Side-chain replacements in a nanobody against a stress responsive A/B barrel domain

A methionine on a helix of the target, a stress responsive A/B barrel domain from Eubacteriales, lies where two loops of a designed nanobody meet. Nothing here has been measured, and every structure and change in binding is a computed prediction.

Target sequence: MIRHISIFFIKEEMKSKLPELLETLKTCTENVNVTSYMTGTDCMPRPAEKVPGLPEFGDMVQVIDFVDRKEAEQYPTHPAHQKLMQEIGYAVDKVVAIDVEG

Starting nanobody: QVQLVESGGGLVQAGGSLRLSCAASGYTISVYVMGWYRQAPGKERELVAGIDWGGSDTYYADSVKGRFTISRDNAKNTVYLQMNSLKPEDTAVYYCAAIDYFMRGYRYWGQGTQVTVSS

The predicted pose of the binder on its target:
């Protein structure tokens, strides 16, 4: 099992669309061999002022548990992922990711 | 699927210029970081230039810096490589790549276009 975790940072001007972006994110594993899939948005308050040394706060997350390495390696070419790129890529400022073996 | 087609390669004399184009179909490239790679016979494929999805941040390999310019036109779904002051060592197959930053920098490759620089 490969757990893929992506944290999306959304462009400031697009943050009012987070509910729609999240709905799109929920469908990106259609017809993909996964053991679990989780999405969510950042739900805790952030500091009102910017201070040096604060962590970066992501806006939404996906956690994909692929059944194996082969499925994880093939996912970039999967139609569901490519559709996700086209539908939300315009709104994303940056992505931070890690893949772990479980 | 992202499909990339390079054009503009050919034979050129040293000191000359070429402009490579890479047209995408199937999906828009505005959501990808784009790169130009090259591969000379017997060598590994190397990144020569890269450009972020907005066009404001660029990368150049030291061997081409000051001579090559990458640019993109998202409205035309096309990326360009302007190659000036060409040298025989620039002889290679040049590949366009779309780089998927959602998936660990996965690269969707074009088929390549040959550039040959004669002395």
């Amino acid at each position: 099992m490969i757990r893929h975790i992506s944290i999306f940072f959304i462009k400031e001007e697009m943050k009012s669309k987070l509910p729609e972006l999240l709905e799109t994110l929920k469908t990106c594993t259609e017809n993909v061999n996964v053991t679990s899939y989780m999405t969510g948005t950042d739900c805790m308050p952030r500091p009102a002022e910017k201070v040096p040394g604060l962590p970066e706060f992501g806006d939404m997350v996906q956690v994909i548990d692929f059944v194996d390495r082969k499925e994880a390696e093939q996912y970039p070419t999967h139609p569901a992922h490519q559709k996700l790129m086209q539908e939300i890529g315009y709104a994303v400022d940056k992505v931070v990711a890690i893949d772990v073996e479980g | 699927q992202v499909q990339l087609v390079e054009s503009g390669g050919g034979l050129v004399q040293a000191g000359g210029s070429l402009r490579l184009s890479c047209a995408a179909s199937g999906y828009t490239i505005s959501v990808y970081v784009m790169g130009w790679y090259r591969q000379a016979p017997g060598k590994e494929r190397e990144l020569v230039a890269g450009i972020d999805w907005g066009g404001s941040d660029t990368y150049y390999a030291d061997s081409v810096k000051g001579r090559f310019t990458i640019s993109r036109d998202n409205a035309k779904n096309t990326v360009y490589l302007q190659m000036n002051s060409l040298k025989p060592e620039d002889t290679a197959v040049y590949y366009c790549a779309a780089i998927d930053y959602f998936m660990r920098g996965y690269r969707y490759w074009g088929q390549g276009t040959q550039v040959t620089v004669s002395s």

Residues are numbered sequentially along each chain, not by an antibody scheme. The methionine is the target's Met85, and the loops are the binder's CDR1 and CDR3. Each mutant carries replacements in the binder and is compared with the running best from which it is made, initially the starting nanobody.

The first mutant is Val31Gly in CDR1, where the valine rests against the target's Met85 and Gly89. It is predicted to bind more weakly and is set aside. No reliable bound structure emerges, but glycine has no side chain and probably leaves the methionine less covered.

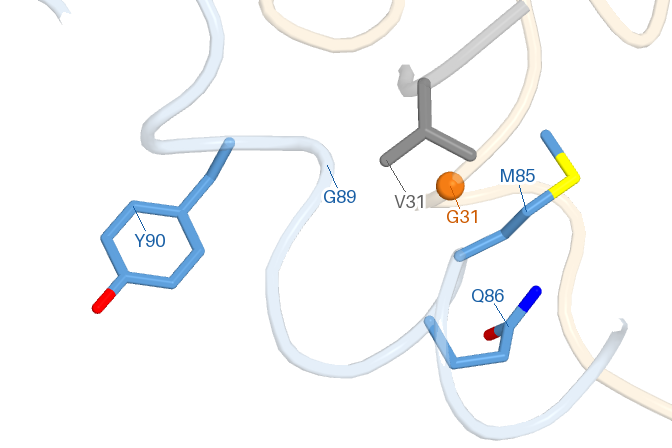
Val31Gly, with the old side chain in gray, the new residue in orange, and the target's Met85, Gln86, Gly89 and Tyr90 in blue. Throughout, dashed lines are the polar contacts of just the one model drawn; the text goes by what most predictions agree on, which may be fewer bonds.

The next mutant combines Thr28Asn in CDR1 with Met103Pro and Arg104Pro in CDR3. Thr28 makes a backbone hydrogen bond to the target's Gln86, Met103 nestles among the target's His4, Tyr75, Pro76 and His81, and Arg104 forms a salt bridge with the target's Asp99. The result is a large predicted loss, with the binder's placement uncertain. Consecutive prolines may distort CDR3 while removing its packing and ion pair, though no replacement can be blamed alone.

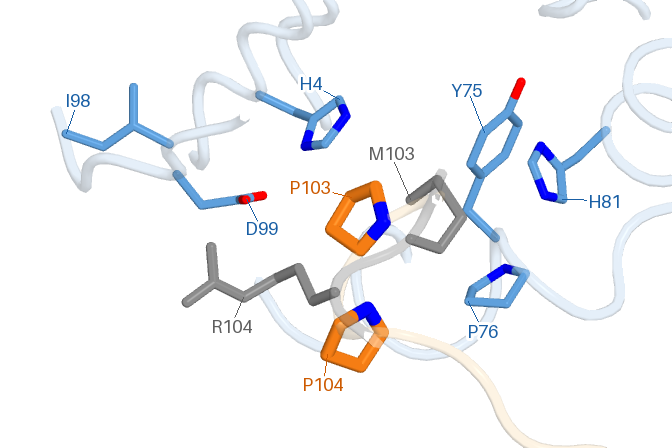
Met103Pro and Arg104Pro, overlaid on the earlier pose, with the target's His4, Tyr75, Pro76, His81 and Asp99.

Asp100Leu changes a CDR3 aspartate that hydrogen bonds to the target's His81 and touches its Met85. Predicted affinity is far lower, and the complex cannot be modelled with confidence. Leucine is branched like aspartate but cannot hydrogen bond through its side chain, which suggests that the polar link matters here.

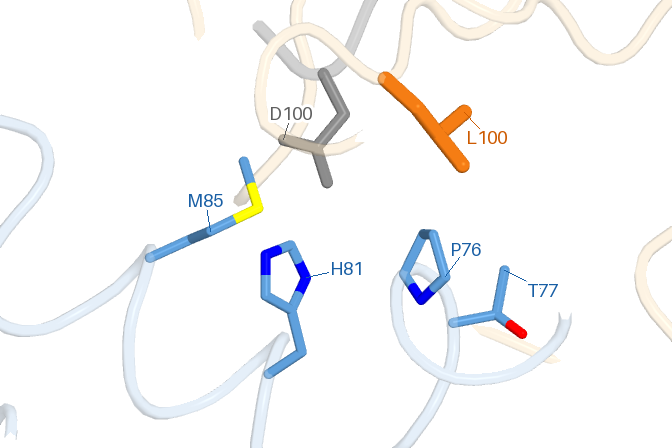
Asp100Leu beside the target's Pro76, Thr77, His81 and Met85.

Val31Glu returns to the valine lying over the target's Met85 and Gly89. This mutant is a poorer predicted binder, with no dependable pose. A carboxylate is costly to withdraw from water, and this nonpolar patch probably offers little in return.

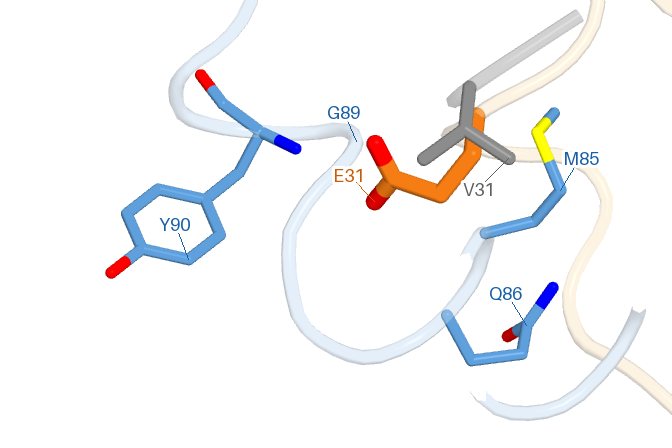
Val31Glu near the target's Met85, Gln86, Gly89 and Tyr90.

Thr28His and Arg104Asn together alter the residues that bond to the target's Gln86 and Asp99, respectively. The pair is predicted to be strongly deleterious, and its contacts are unresolved. Neutral asparagine cannot keep the salt bridge, a plausible cause, although the histidine may contribute.

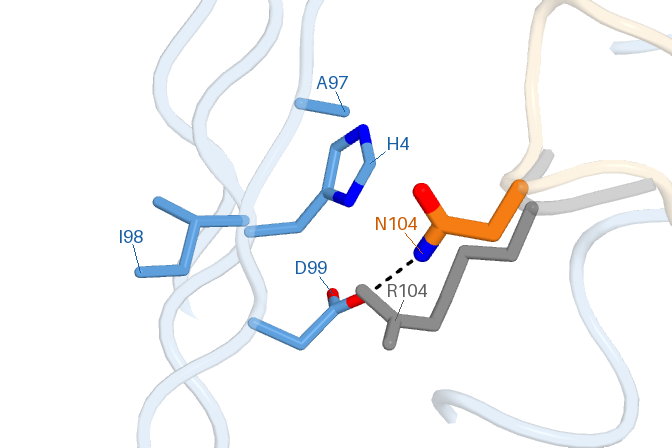
Arg104Asn with the target's His4, Ala97, Ile98 and Asp99.

Tyr32Arg and Tyr106Asn replace a CDR1 ring lying on the target's Met85 and a CDR3 ring lying on its Pro76 and Thr77. The mutant is predicted to bind much more weakly and finds no convincing position. Flat aromatic faces cover methionine and proline well, and these polar substitutes may not.

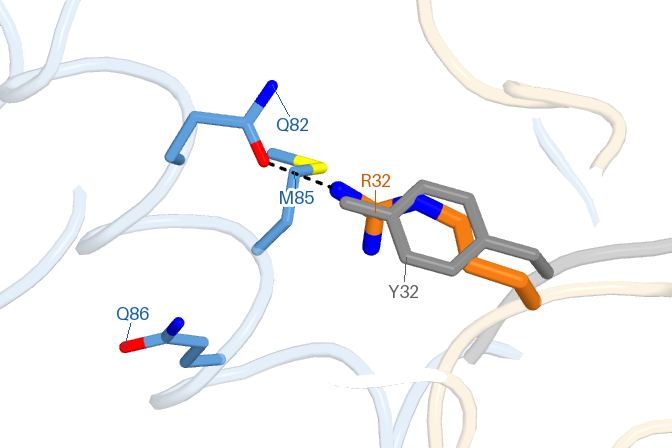
Tyr32Arg beside the target's Gln82, Met85 and Gln86.

Another mutant joins Tyr27His, Arg104Ala and Tyr106Ile. Tyr27 in CDR1 leans on the target's Gln82 and Gln86, Arg104 pairs with the target's Asp99, and Tyr106 covers the target's Pro76 and Thr77. A large predicted loss follows, without a trustworthy structure. Losing the charge and ring from CDR3 could explain it, but this mutant cannot separate the effects.

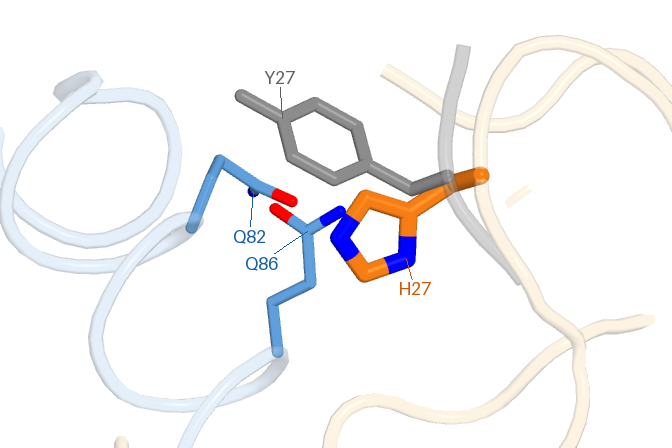
Tyr27His with the target's Gln82 and Gln86.

Tyr27Ile and Tyr108Val change that same CDR1 tyrosine on the target's glutamines and a CDR3 tyrosine that hydrogen bonds to the backbone of the target's Pro76. Predicted affinity is much lower, and the pose is uncertain. Valine has neither the reach nor the hydroxyl for that bond, and isoleucine may suit the polar glutamines poorly. The starting nanobody is still the running best.

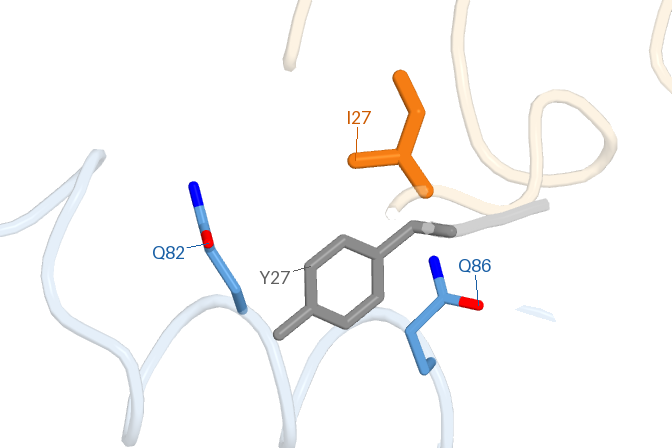
Tyr27Ile, overlaid on the earlier pose, with the target's Gln82 and Gln86.

Val31Pro, Tyr101Thr and Met103Trp come next. Val31 sits on the target's Met85 and Gly89, Tyr101 in CDR3 only grazes the target's Val95, and Met103 occupies the pocket lined by the target's His4, Tyr75, Pro76 and His81. This mutant is predicted to bind more tightly, and all three replacements enter the running best. Pro31 keeps the valine's contacts, and Thr101 just brushes the target's Met85 and Val95. Trp103 retains the methionine's partners and also reaches the target's Phe66, while the binder's Phe102 loses touch with the target's His81. The larger indole plausibly fills this aromatic pocket better, and proline may stiffen CDR1, but neither is tested alone.

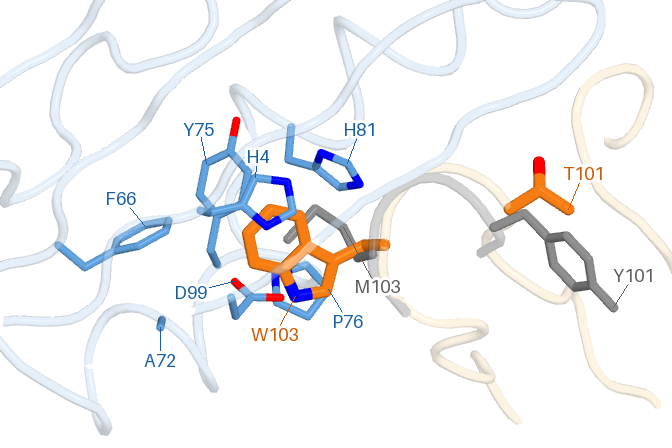
Met103Trp and Tyr101Thr with the target's His4, Phe66, Tyr75, Pro76 and His81.

Tyr32Phe and Asp100Glu remove a hydroxyl from the ring on the target's Met85 and lengthen the acid that bonds to the target's His81. The mutant is a far poorer predicted binder, with no reliable pose. Both replacements are chemically conservative, so the hydroxyl, the exact reach of the acid, or both appear to matter.

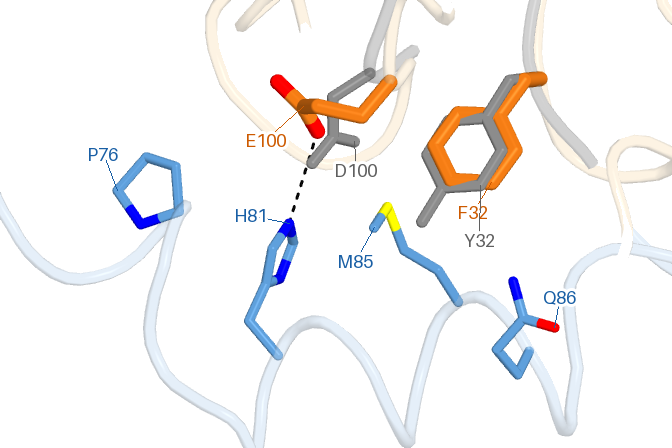
Asp100Glu and Tyr32Phe with the target's Pro76, His81, Met85 and Gln86.

Tyr27His now appears alone, replacing the ring against the target's Gln82 and Gln86. It is predicted to be beneficial and joins the running best. Histidine touches the same glutamines, so the contacts do not explain the gain. Its earlier appearance alongside Arg104Ala and Tyr106Ile suggests how a useful replacement can be masked by its companions.

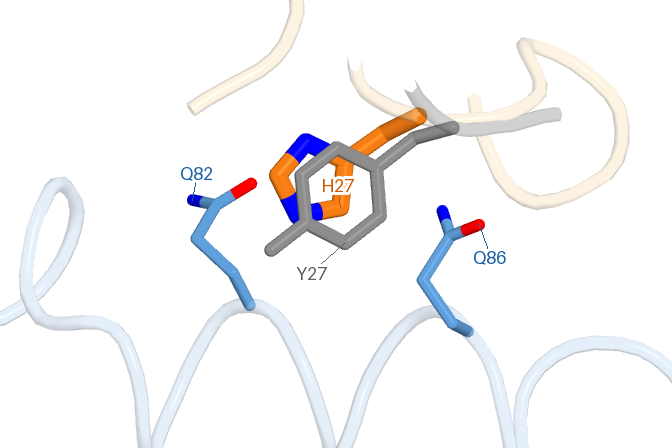
Tyr27His beside the target's Gln82 and Gln86.

Asp100Leu, Phe102Leu and Arg104Lys all fall in CDR3. Asp100 and Arg104 bond to the target's His81 and Asp99, while Phe102 sits in a hydrophobic hollow formed by the target's Phe8, Leu84, Met85, Ile88, Val92 and Val95. The predicted loss is large, and the new contacts cannot be assigned. Asp100Leu, already strongly deleterious in prediction on its own, may be enough to account for it.

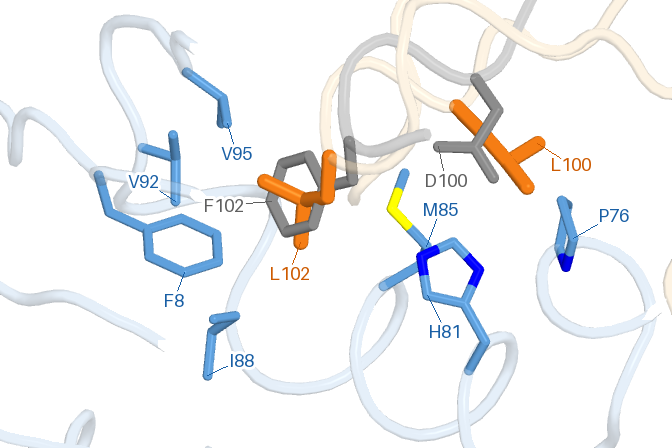
Phe102Leu and Asp100Leu with the target's Phe8, His81, Met85, Ile88, Val92 and Val95.

Arg104Lys is then paired with Tyr108Phe. The arginine both rests on and ion pairs with the target's Asp99. The tyrosine touches the target's Pro76 and hydrogen bonds to that residue's backbone and to the target's Gln82. Predicted affinity is lower, so neither replacement is kept. Lys104 preserves the salt bridge but not the packing, Phe108 lies against the target's Thr77 without the hydrogen bonds, and Trp103 picks up contact with the target's His81. The missing hydroxyl is a likely cause, though lysine's looser fit may share in it.

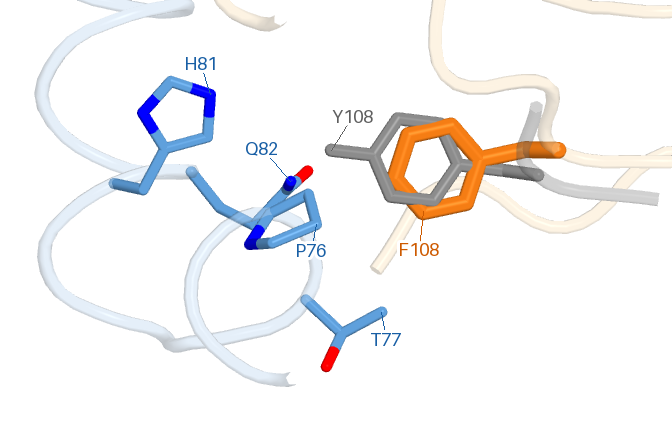
Tyr108Phe with the target's Pro76, Thr77, His81 and Gln82.

Thr28Ser, Tyr32Phe and Tyr106Val each trim a side chain. In the running best, Thr28 bonds to the target's Gln86 through backbone and side chain, Tyr32 bonds to the target's Gln82 while covering its Met85, and Tyr106 lies on the target's Pro76 and Thr77. The mutant is predicted to bind far more weakly. Ser28 and Val106 make no lasting contact, and Phe32 keeps only the methionine. The binder's Pro31 and Trp53 gain contact with the target's Gln86 and Gly89, respectively, but its His27 leaves the glutamines and its Tyr108 loses the bond to the target's backbone. Together the trims seem to loosen both loops.

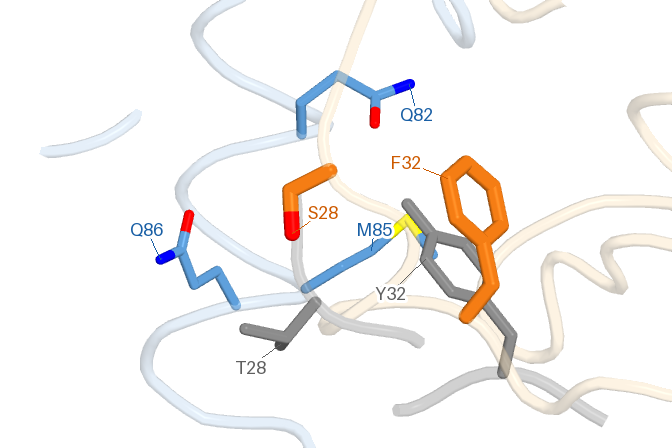
Tyr32Phe and Thr28Ser with the target's Gln82, Met85 and Gln86.

Asp57Ser alters a CDR2 residue with no persistent contact to the target. It is predicted to be neutral and is not carried forward. Serine makes no steady contact either, which probably explains the indifference.

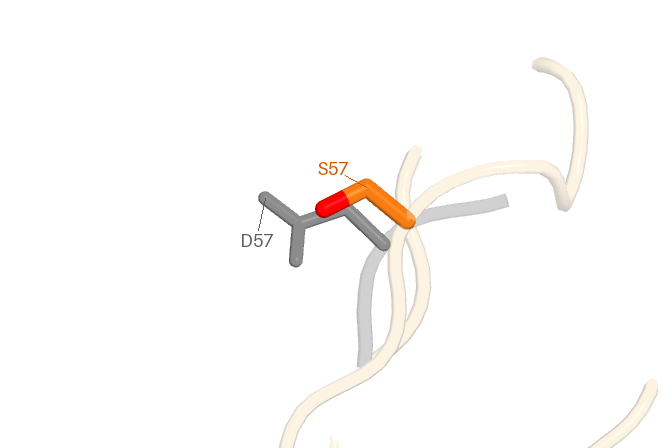
Asp57Ser, with no target residue near enough to be drawn.

Thr28Lys and Phe102Ile change the threonine bonded to the target's Gln86 and the ring in the hollow around the target's Phe8. The mutant brings a large predicted gain and becomes the running best. Lys28 keeps only the backbone bond. Ile102 touches the target's Phe8, Met85, Val92 and Val95 but not its Leu84 or Ile88, and neighbouring Trp103 gains contact with the target's Ile64 and His81. A more compact residue at 102 may let the tryptophan settle deeper, although the lysine's share cannot be separated out.

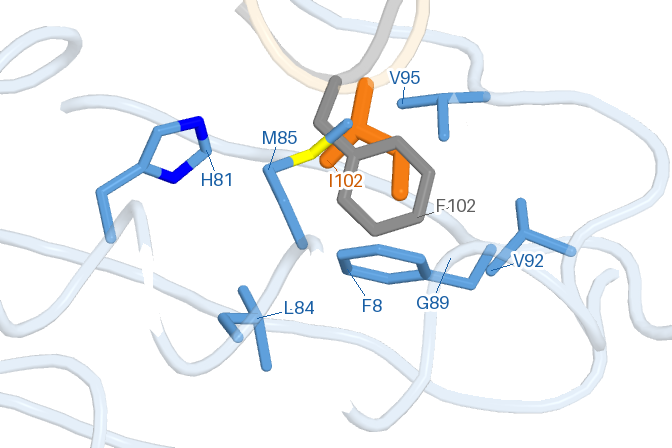
Phe102Ile with the target's Phe8, His81, Leu84, Met85, Val92 and Val95.

Tyr32Trp and Ile102Asp replace the tyrosine on the target's Gln82 and Met85 and the isoleucine in the hollow. They are predicted to be strongly deleterious, and no credible pose remains. Burying a charge among hydrophobic side chains is probably costly, and tryptophan may also fail to reproduce the tyrosine's hydrogen bond.

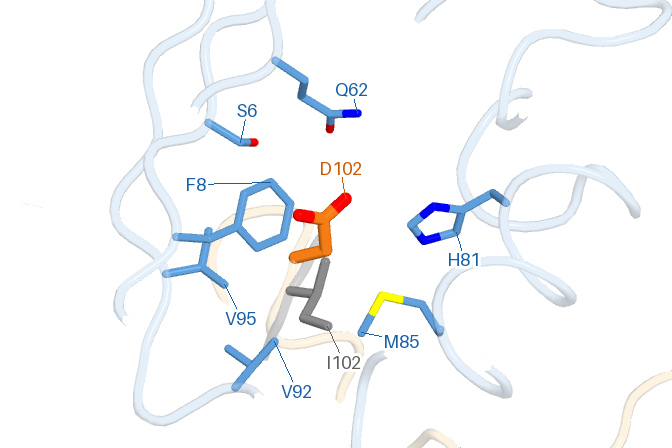
Ile102Asp with the target's Ser6, Phe8, Gln62, Met85, Val92 and Val95.

The overall best design carries Tyr27His, Thr28Lys, Val31Pro, Tyr101Thr, Phe102Ile and Met103Trp. It is predicted to bind far more tightly than the starting nanobody, and its interface is modelled with confidence.

Final nanobody: QVQLVESGGGLVQAGGSLRLSCAASGHKISPYVMGWYRQAPGKERELVAGIDWGGSDTYYADSVKGRFTISRDNAKNTVYLQMNSLKPEDTAVYYCAAIDTIWRGYRYWGQGTQVTVSS

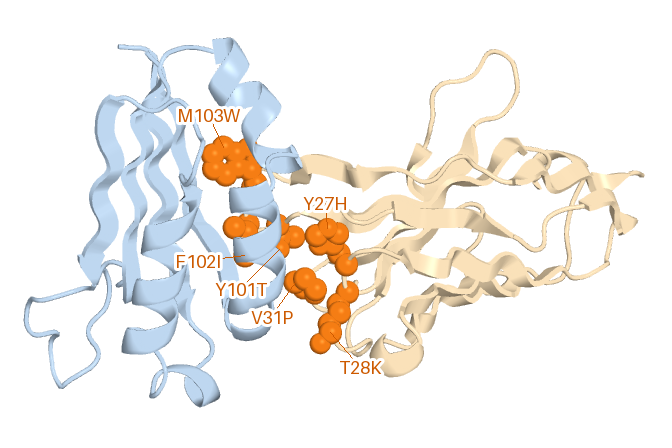
The whole final complex, with the target in pale blue, the binder in pale orange, and the side chains that differ from the start as orange spheres.

Against this target, the predictions favor a hydrophobic CDR3 tip surrounded by well-placed polar bonds. At the tip they favor a compact nonpolar residue at binder position 102, facing the target's Phe8, Met85, Val92 and Val95, and a large aromatic at 103, reaching the target's Ile64, Phe66 and Tyr75. Around it they favor the binder's Asp100 for the target's His81, Arg104 for the target's Asp99, and tyrosines at 106 and 108 to cover the target's Pro76 and bond to its backbone.

In CDR1, the predictions favor histidine at 27, a backbone bond from 28 (lysine in the best design) to the target's Gln86, a small nonpolar side chain at 31, and tyrosine at 32 for the target's Gln82 and Met85. They disfavor glycine or glutamate at 31 and leucine at 100. With less certainty, because these replacements come only in combination, they also disfavor an acid at 102, prolines at 103 and 104, a longer acid at 100, loss of the charge at 104, and replacement of the tyrosines at 32, 106 and 108.